User: A leucine at the start of a helix sits among several binder side chains in this site on the STAS/SEC14 domain-containing protein from Hymenobacter. The design is a 64-residue minibinder.

Target sequence: MQYDQVLSVLRLEWINGPDMSGLHTSSQQLLGLIRMLQVRHLLIDMNTVPDLSLADQVWLGDHWMPELVTLTLERLVLVIDSFRVHNQLAIDALHDLVQPGIRFDAQYFTDSEAALHWLTDGSRRLPALAAEWDARHRLAR

Starting binder: PIKLTPRQERILRYVAKVMKYFRHDPELIRKLLRQFREVVEEYFSDLSEEEKEMLYEFIEAVAQ

Modelled complex:
Amino acid sequence: MQYDQVLSVLRLEWINGPDMSGLHTSSQQLLGLIRMLQVRHLLIDMNTVPDLSLADQVWLGDHWMPELVTLTLERLVLVIDSFRVHNQLAIDALHDLVQPGIRFDAQYFTDSEAALHWLTDGSRRLPALAAEWDARHRLAR
Amino acid sequence: PIKLTPRQERILRYVAKVMKYFRHDPELIRKLLRQFREVVEEYFSDLSEEEKEMLYEFIEAVAQ
Repeated sequence: MQYDQVLSVLRLEWINGPDMSGLHTSSQQLLGLIRMLQVRHLLIDMNTVPDLSLADQVWLGDHWMPELVTLTLERLVLVIDSFRVHNQLAIDALHDLVQPGIRFDAQYFTDSEAALHWLTDGSRRLPALAAEWDARHRLAR
Repeated sequence: PIKLTPRQERILRYVAKVMKYFRHDPELIRKLLRQFREVVEEYFSDLSEEEKEMLYEFIEAVAQ
């Protein structure tokens, strides 16, 4: 997880295990972080997320997304491998469901560098953010 | 004809959309239909068993 206060960017990667048993708890914790830090720009890297169950999708749309849309977000991006079509189509369907209440821009990308560029309007801080992120992921590997 | 709350109608519309998206994958559809039973028990618990069966039949038809 990476947070930049100047850009109001929270970047996270969902890399936990083969099931989603902690999804509700983790999703609620994320709402708390966004609220506490007044996050405006959110990047979620979902490349390692297993297929969401239908019940999880419904829960996200019914409980989590309604709270998310009340927060400070201005832009949200999901980084999704283009070859994970099931998750991409499920996310598109979920996004369409809550669209009338959304006050932030939401987009998906296959490349996290492009996603950050979109989130920050090409900020001069991007090289520093990328270096910090790469350093953290090299150590966590 | 089942009387649903606006919340229940939104959930059912979403499920129908997901089934339509993935109807080309029969194995995935079977998995999603099993998962739909959990959704019915949690979000449509006010319905009778007969009414729940009508929901299952509707979604199964959408998934074909």

How do they meet?

Expert: All structures and binding effects here come from computation, not measurement. That leucine is the target's L54, contacted by binder V15, Q35, F36 and V39. The binder's first two helices and the loop between them cover a largely hydrophobic, helical surface, while its R7 and K17 form salt bridges with target D62 and D96. This design is the baseline until a candidate improves on it.

User: What does Y21W do in the binder's loop?

Expert: Y21 rests against target L89. With tryptophan, predicted affinity is lower, so the baseline stays. The larger ring still touches L89, and the contacts leave the decline unexplained.

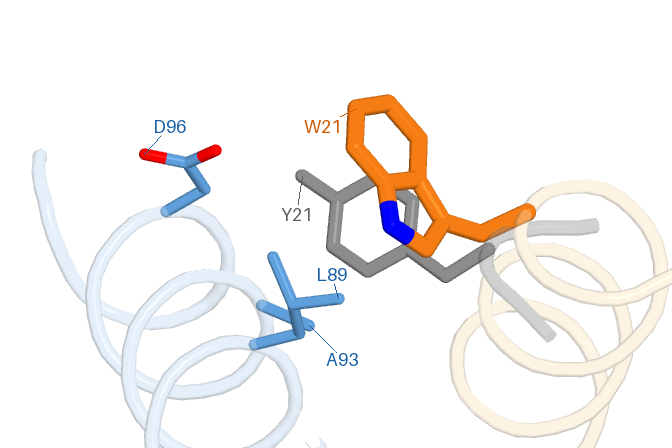
Y21W near target L89, A93 and D96, with the old side chain gray, the new one orange and target residues blue. The close-ups each come from a single predicted structure, whose polar contacts are dashed; the description keeps to bonds found in a majority of the models.

User: What about K17R with V39L?

Expert: K17, in helix 1, pairs with target D96, and V39, in helix 2, lies against target L54, A55 and V58. The modelled interaction gets weaker. R17 only grazes A93 and D96, L39 loses A55, and neighboring contacts shift. The missing salt bridge or the altered packing could be responsible.

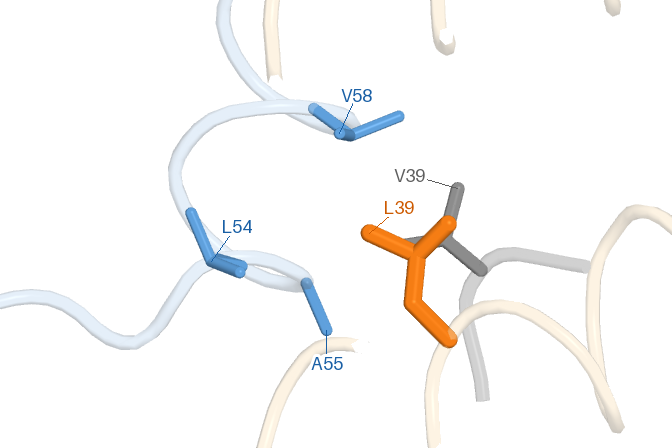
V39L beside target L54, A55 and V58.

User: And R7H, in helix 1?

Expert: R7 makes the salt bridge to target D62. Replacing it is computed to be unfavorable. Histidine touches and hydrogen-bonds to D62, but it is mostly neutral, so it probably supplies less attraction. Contacts also rearrange elsewhere, and a new bridge from binder K31 to target D51 apparently fails to compensate.

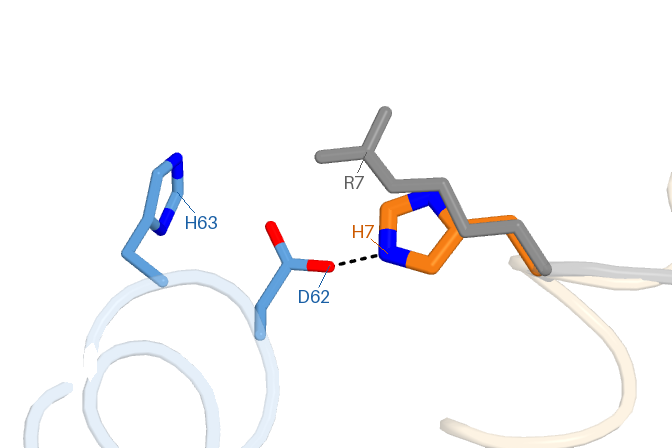
R7H with target D62 and H63.

User: Suppose Y21W comes with Y43H?

Expert: Y21 contacts target L89, while Y43, in helix 2, covers target V58 and H63. Predicted affinity is much lower, and the candidate has no reliable bound arrangement. Since Y21W alone costs less, shrinking the ring at position 43 probably adds to the damage.

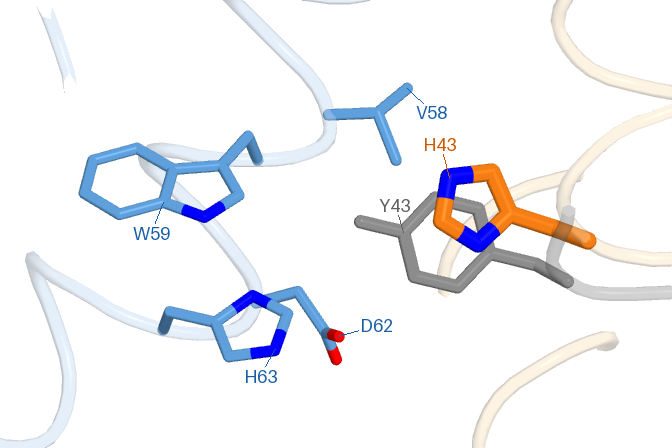
Y43H near target V58, W59, D62 and H63.

User: What does V39L do by itself?

Expert: Valine sits against target L54, A55 and V58. The modelled interaction gets weaker with this single mutation. Leucine keeps L54 and V58 but again loses A55, suggesting that the compact valine fits this spot better than a longer hydrophobic side chain.

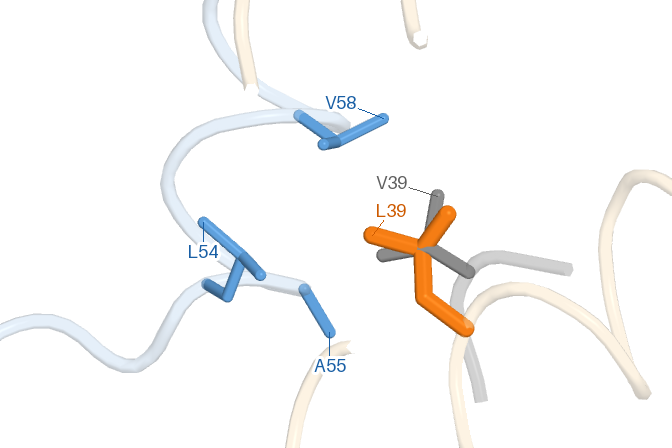
V39L with target L54, A55 and V58.

User: How about K17E, Y21F, Q35M and Y43R together?

Expert: On the target, K17 pairs with D96, Y21 touches L89, and Y43 meets V58 and H63. Q35, in helix 2, contacts target S53 and hydrogen-bonds to the L54 backbone. The combination is computed to be strongly unfavorable, with no dependable placement of the binder. Glutamate may repel D96, and methionine cannot replace glutamine's hydrogen bond, but no single mutation can be blamed.

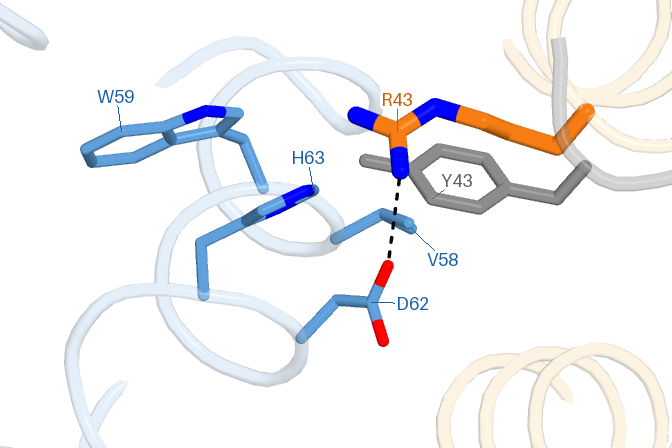
Y43R beside target V58, W59, D62 and H63.

User: What happens with V15I and F36V?

Expert: V15 and F36 approach target L54 from helices 1 and 2. Predicted affinity is essentially unchanged, and neither mutation is kept. Both replacements still contact L54, so this pair seems to allow some variation in hydrophobic shape.

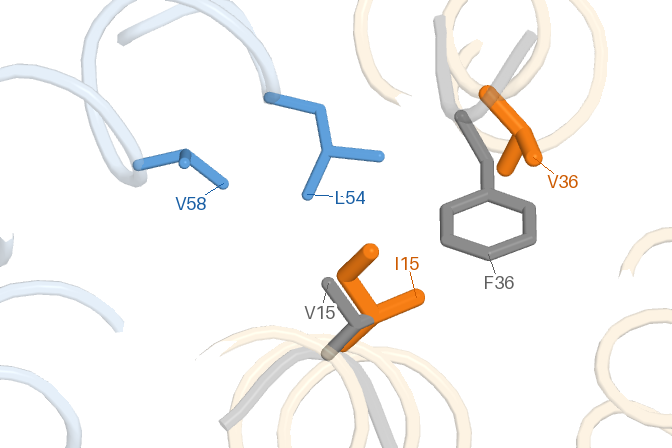
V15I and F36V near target L54 and V58.

User: And the combination of L12F, Y14H, Y21P and L28M?

Expert: In helix 1, L12 has no lasting target contact, while Y14 hydrogen-bonds to target Q57 and lies against Q57, V58, A93 and L94. Y21 touches target L89, and L28, in helix 2, touches target H86. The modelled interaction gets stronger, and this candidate becomes the baseline.

H14 keeps the hydrogen bond and trades V58 for target L97. P21 retains L89, while F12 and M28 make no persistent contact. Binder L32 takes over from F36 against target L54. Proline may stiffen the loop, or histidine may fit better, but the gain belongs to the whole set.

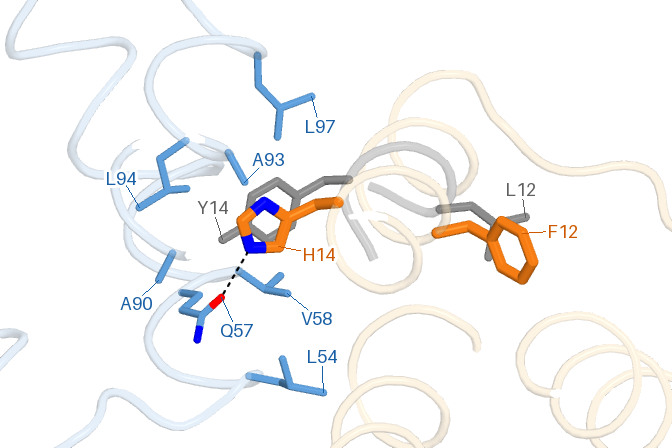
Y14H and L12F with target residues including Q57, V58, A93, L94 and L97.

User: From there, what do R7N, R10T, L32D and F36Y do?

Expert: R7 bridges to target D62, and R10, also in helix 1, leans on target L97. In helix 2, L32 contacts target L54, which F36 now only brushes. Predicted affinity is far lower. N7 has a hydrogen bond in place of the salt bridge, T10 keeps L97, and D32 and Y36 scarcely reach L54. Losing a charge pair and putting a carboxylate beside a leucine are both plausible costs.

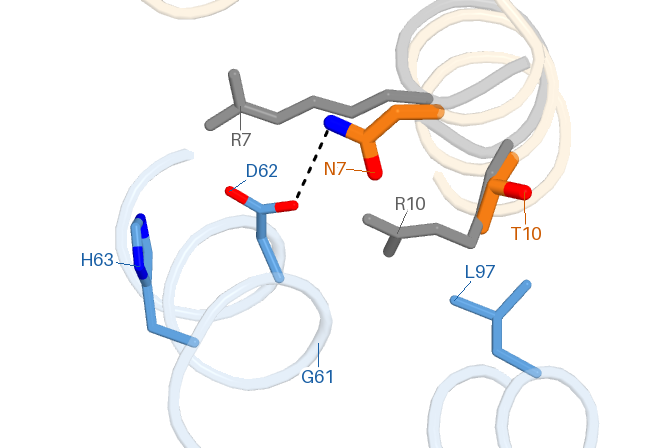
R7N and R10T near target G61, D62, H63 and L97.

User: What about V18T with Q35F?

Expert: V18, in helix 1, touches target L54. Q35 rests on target S53 and L54 and bonds to the latter's backbone. The modelled interaction gets much weaker, leaving no trustworthy pose to inspect. Threonine brings a hydroxyl to a hydrophobic contact, and phenylalanine cannot make the hydrogen bond, so either might contribute.

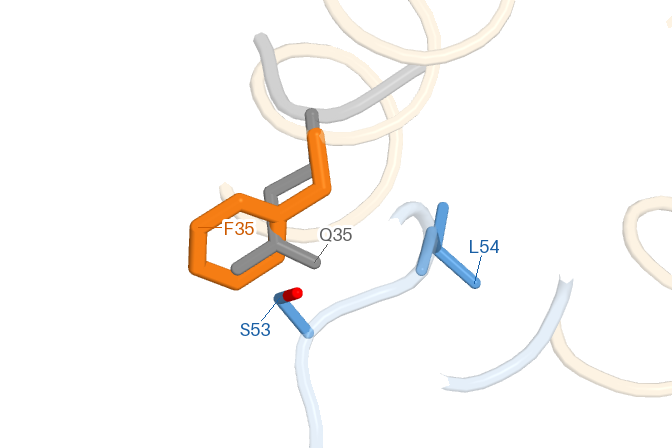
Q35F beside target S53 and L54.

User: How does V15M fare?

Expert: V15 lies against target L54. The mutation is computed to be roughly neutral, so the baseline stands. Methionine maintains that contact, with small shifts elsewhere. Together with the earlier isoleucine candidate, this suggests that position 15 accepts several hydrophobic shapes.

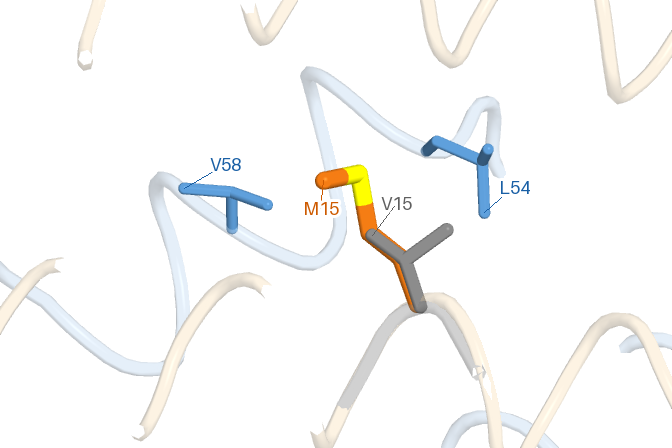
V15M with target L54 and V58.

User: And R10T alone?

Expert: R10 contacts target L97. Predicted affinity stays about level, and arginine remains. Threonine also reaches L97, so the positive charge seems dispensable here. The earlier large loss therefore probably involves R7N, L32D or F36Y.

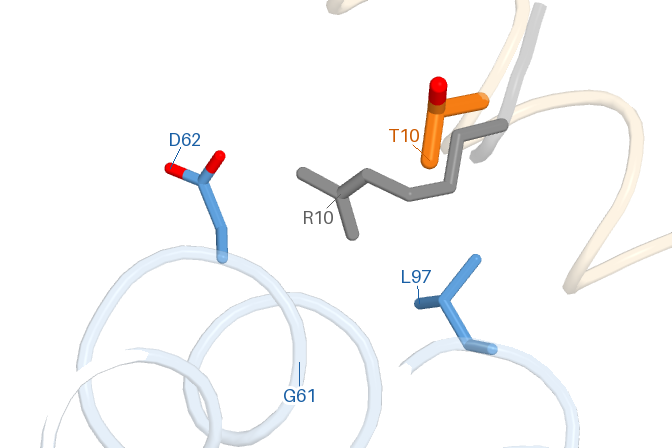
R10T near target G61, D62 and L97.

User: What comes of K17M with P21W?

Expert: K17 touches target A93 and pairs with D96, while P21 sits on target L89. These mutations are computed to be highly unfavorable. M17 keeps A93 and W21 keeps L89, but the salt bridge disappears. That loss is a likely cause, though tryptophan at position 21 also lowers predicted affinity in the starting design.

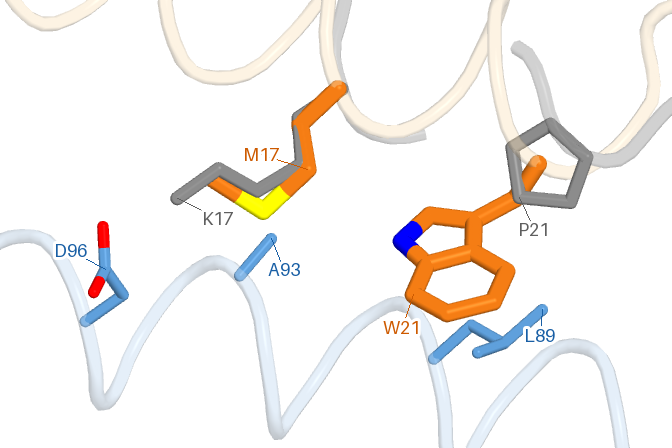
K17M and P21W beside target L89, A93 and D96.

User: What does Q35Y do?

Expert: Q35 contacts target S53 and L54, with its hydrogen bond to the L54 backbone. With tyrosine, predicted affinity is much lower, and the binder cannot be placed with confidence. The methionine and phenylalanine candidates behave similarly, but here the position is isolated. Glutamine's slim amide probably offers a bonding geometry that none of them reproduces.

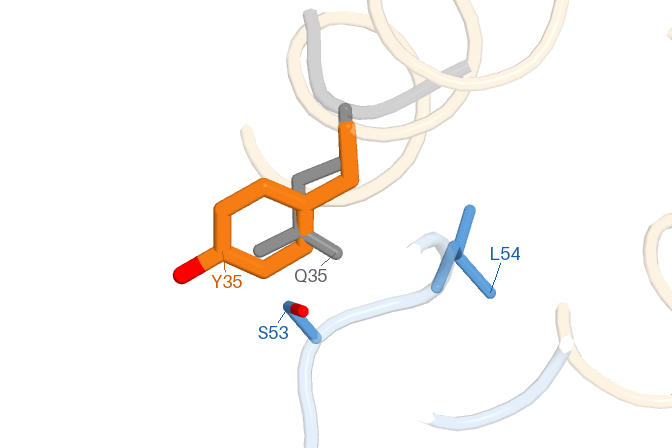
Q35Y with target S53 and L54.

User: What about F22Y, in the loop?

Expert: In the baseline, F22 rests against target L89. The modelled interaction gets stronger, and F22Y is carried forward. Tyrosine preserves that contact and adds a hydrogen bond to target H86. Its hydroxyl likely explains the gain, reaching a polar partner while the ring stays on the leucine.

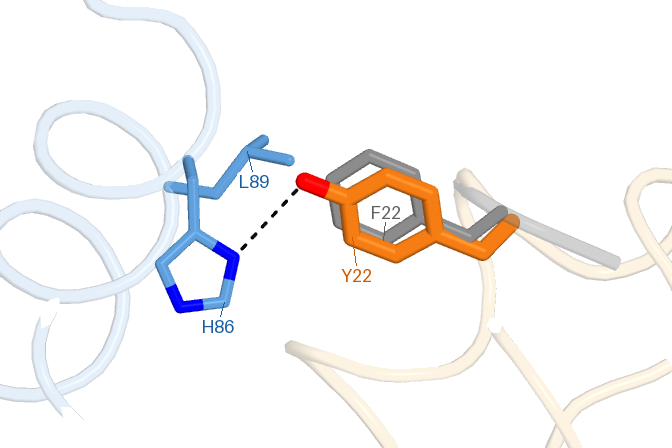
F22Y beside target H86 and L89.

User: And V18I together with M54R?

Expert: V18 touches target L54. The binder's own M54, in helix 3, has no stable contact with the target. Predicted affinity is higher, so both mutations enter the baseline. I18 reaches target L54, Q57, L89, A90 and A93, whereas R54 stays out of the interface. Isoleucine's extra carbon plausibly fills space between the target helices, although an effect of M54R cannot be excluded.

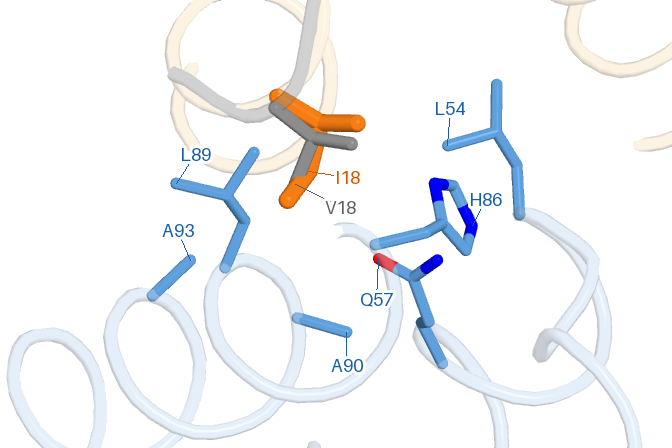
V18I among target L54, Q57, H86, L89, A90 and A93.

User: How does K31I fare in helix 2?

Expert: K31 has no regular target partner in the baseline. The modelled interaction is about as strong as before, and lysine stays. Isoleucine finds no partner either, which probably explains the indifference.

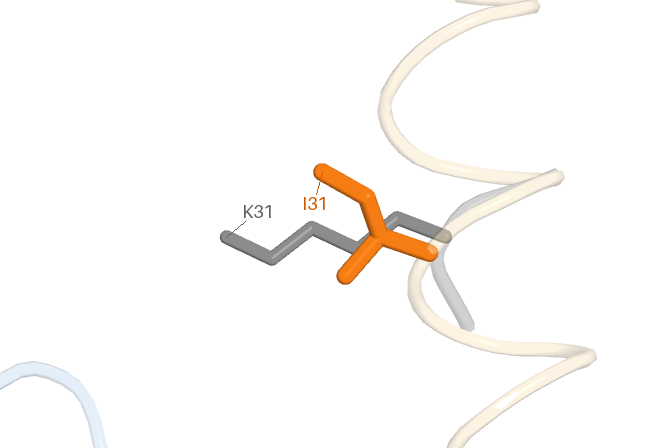
K31I, with no target residue close enough to draw.

User: And K20R, in helix 1?

Expert: K20 makes no sustained contact with the target. The swap is computed to be about neutral and is not adopted. Arginine keeps the charge and also stays off the target, so there seems little for it to change.

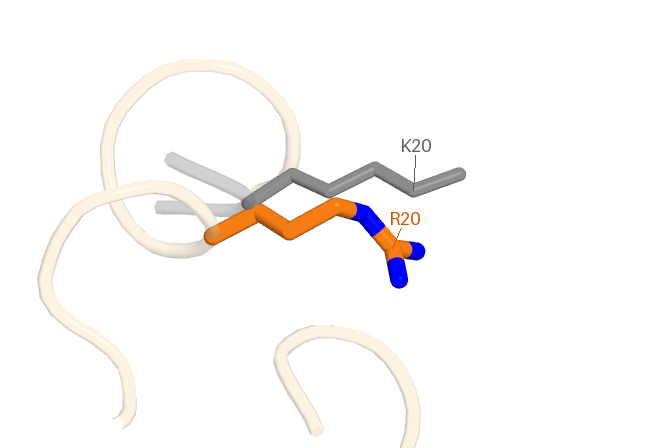
K20R, with no target residue near enough to show.

User: Which design is best overall, and what does this target want?

Expert: The best carries L12F, Y14H, V18I, Y21P, F22Y, L28M and M54R. Its predicted affinity is far higher than the starting design's, and its interface is modelled with confidence.

Final binder: PIKLTPRQERIFRHVAKIMKPYRHDPEMIRKLLRQFREVVEEYFSDLSEEEKERLYEFIEAVAQ

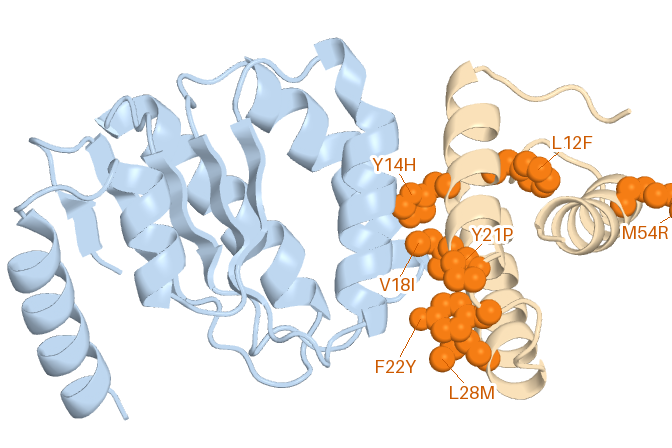
The final complex, with the target pale blue, the binder pale orange and side chains that differ from the start as orange spheres.

The predictions favor hydrophobic cover over target L54 and V58, supplied by binder I11, V15, I18, L32, V39 and Y43. Position 39 prefers valine to leucine, position 15 is more tolerant, and isoleucine at 18 extends the packing toward target L89, A90 and A93.

Around that patch, they favor specific polar partners: binder Q35 for the target's L54 backbone, Y22 for target H86, and R7 and K17 for target D62 and D96. Binder H14 bonds to target Q57 and P21 rests on target L89, though their benefit is seen only within a group of mutations.

The predictions argue against replacing Q35, giving up either salt bridge, or placing tryptophan at binder position 21. Polar residues at 18 or 32 and replacements for Y43 also look risky, on evidence from combined mutations only. The swaps tried at binder positions 10, 20 and 31 leave predicted affinity about where it is.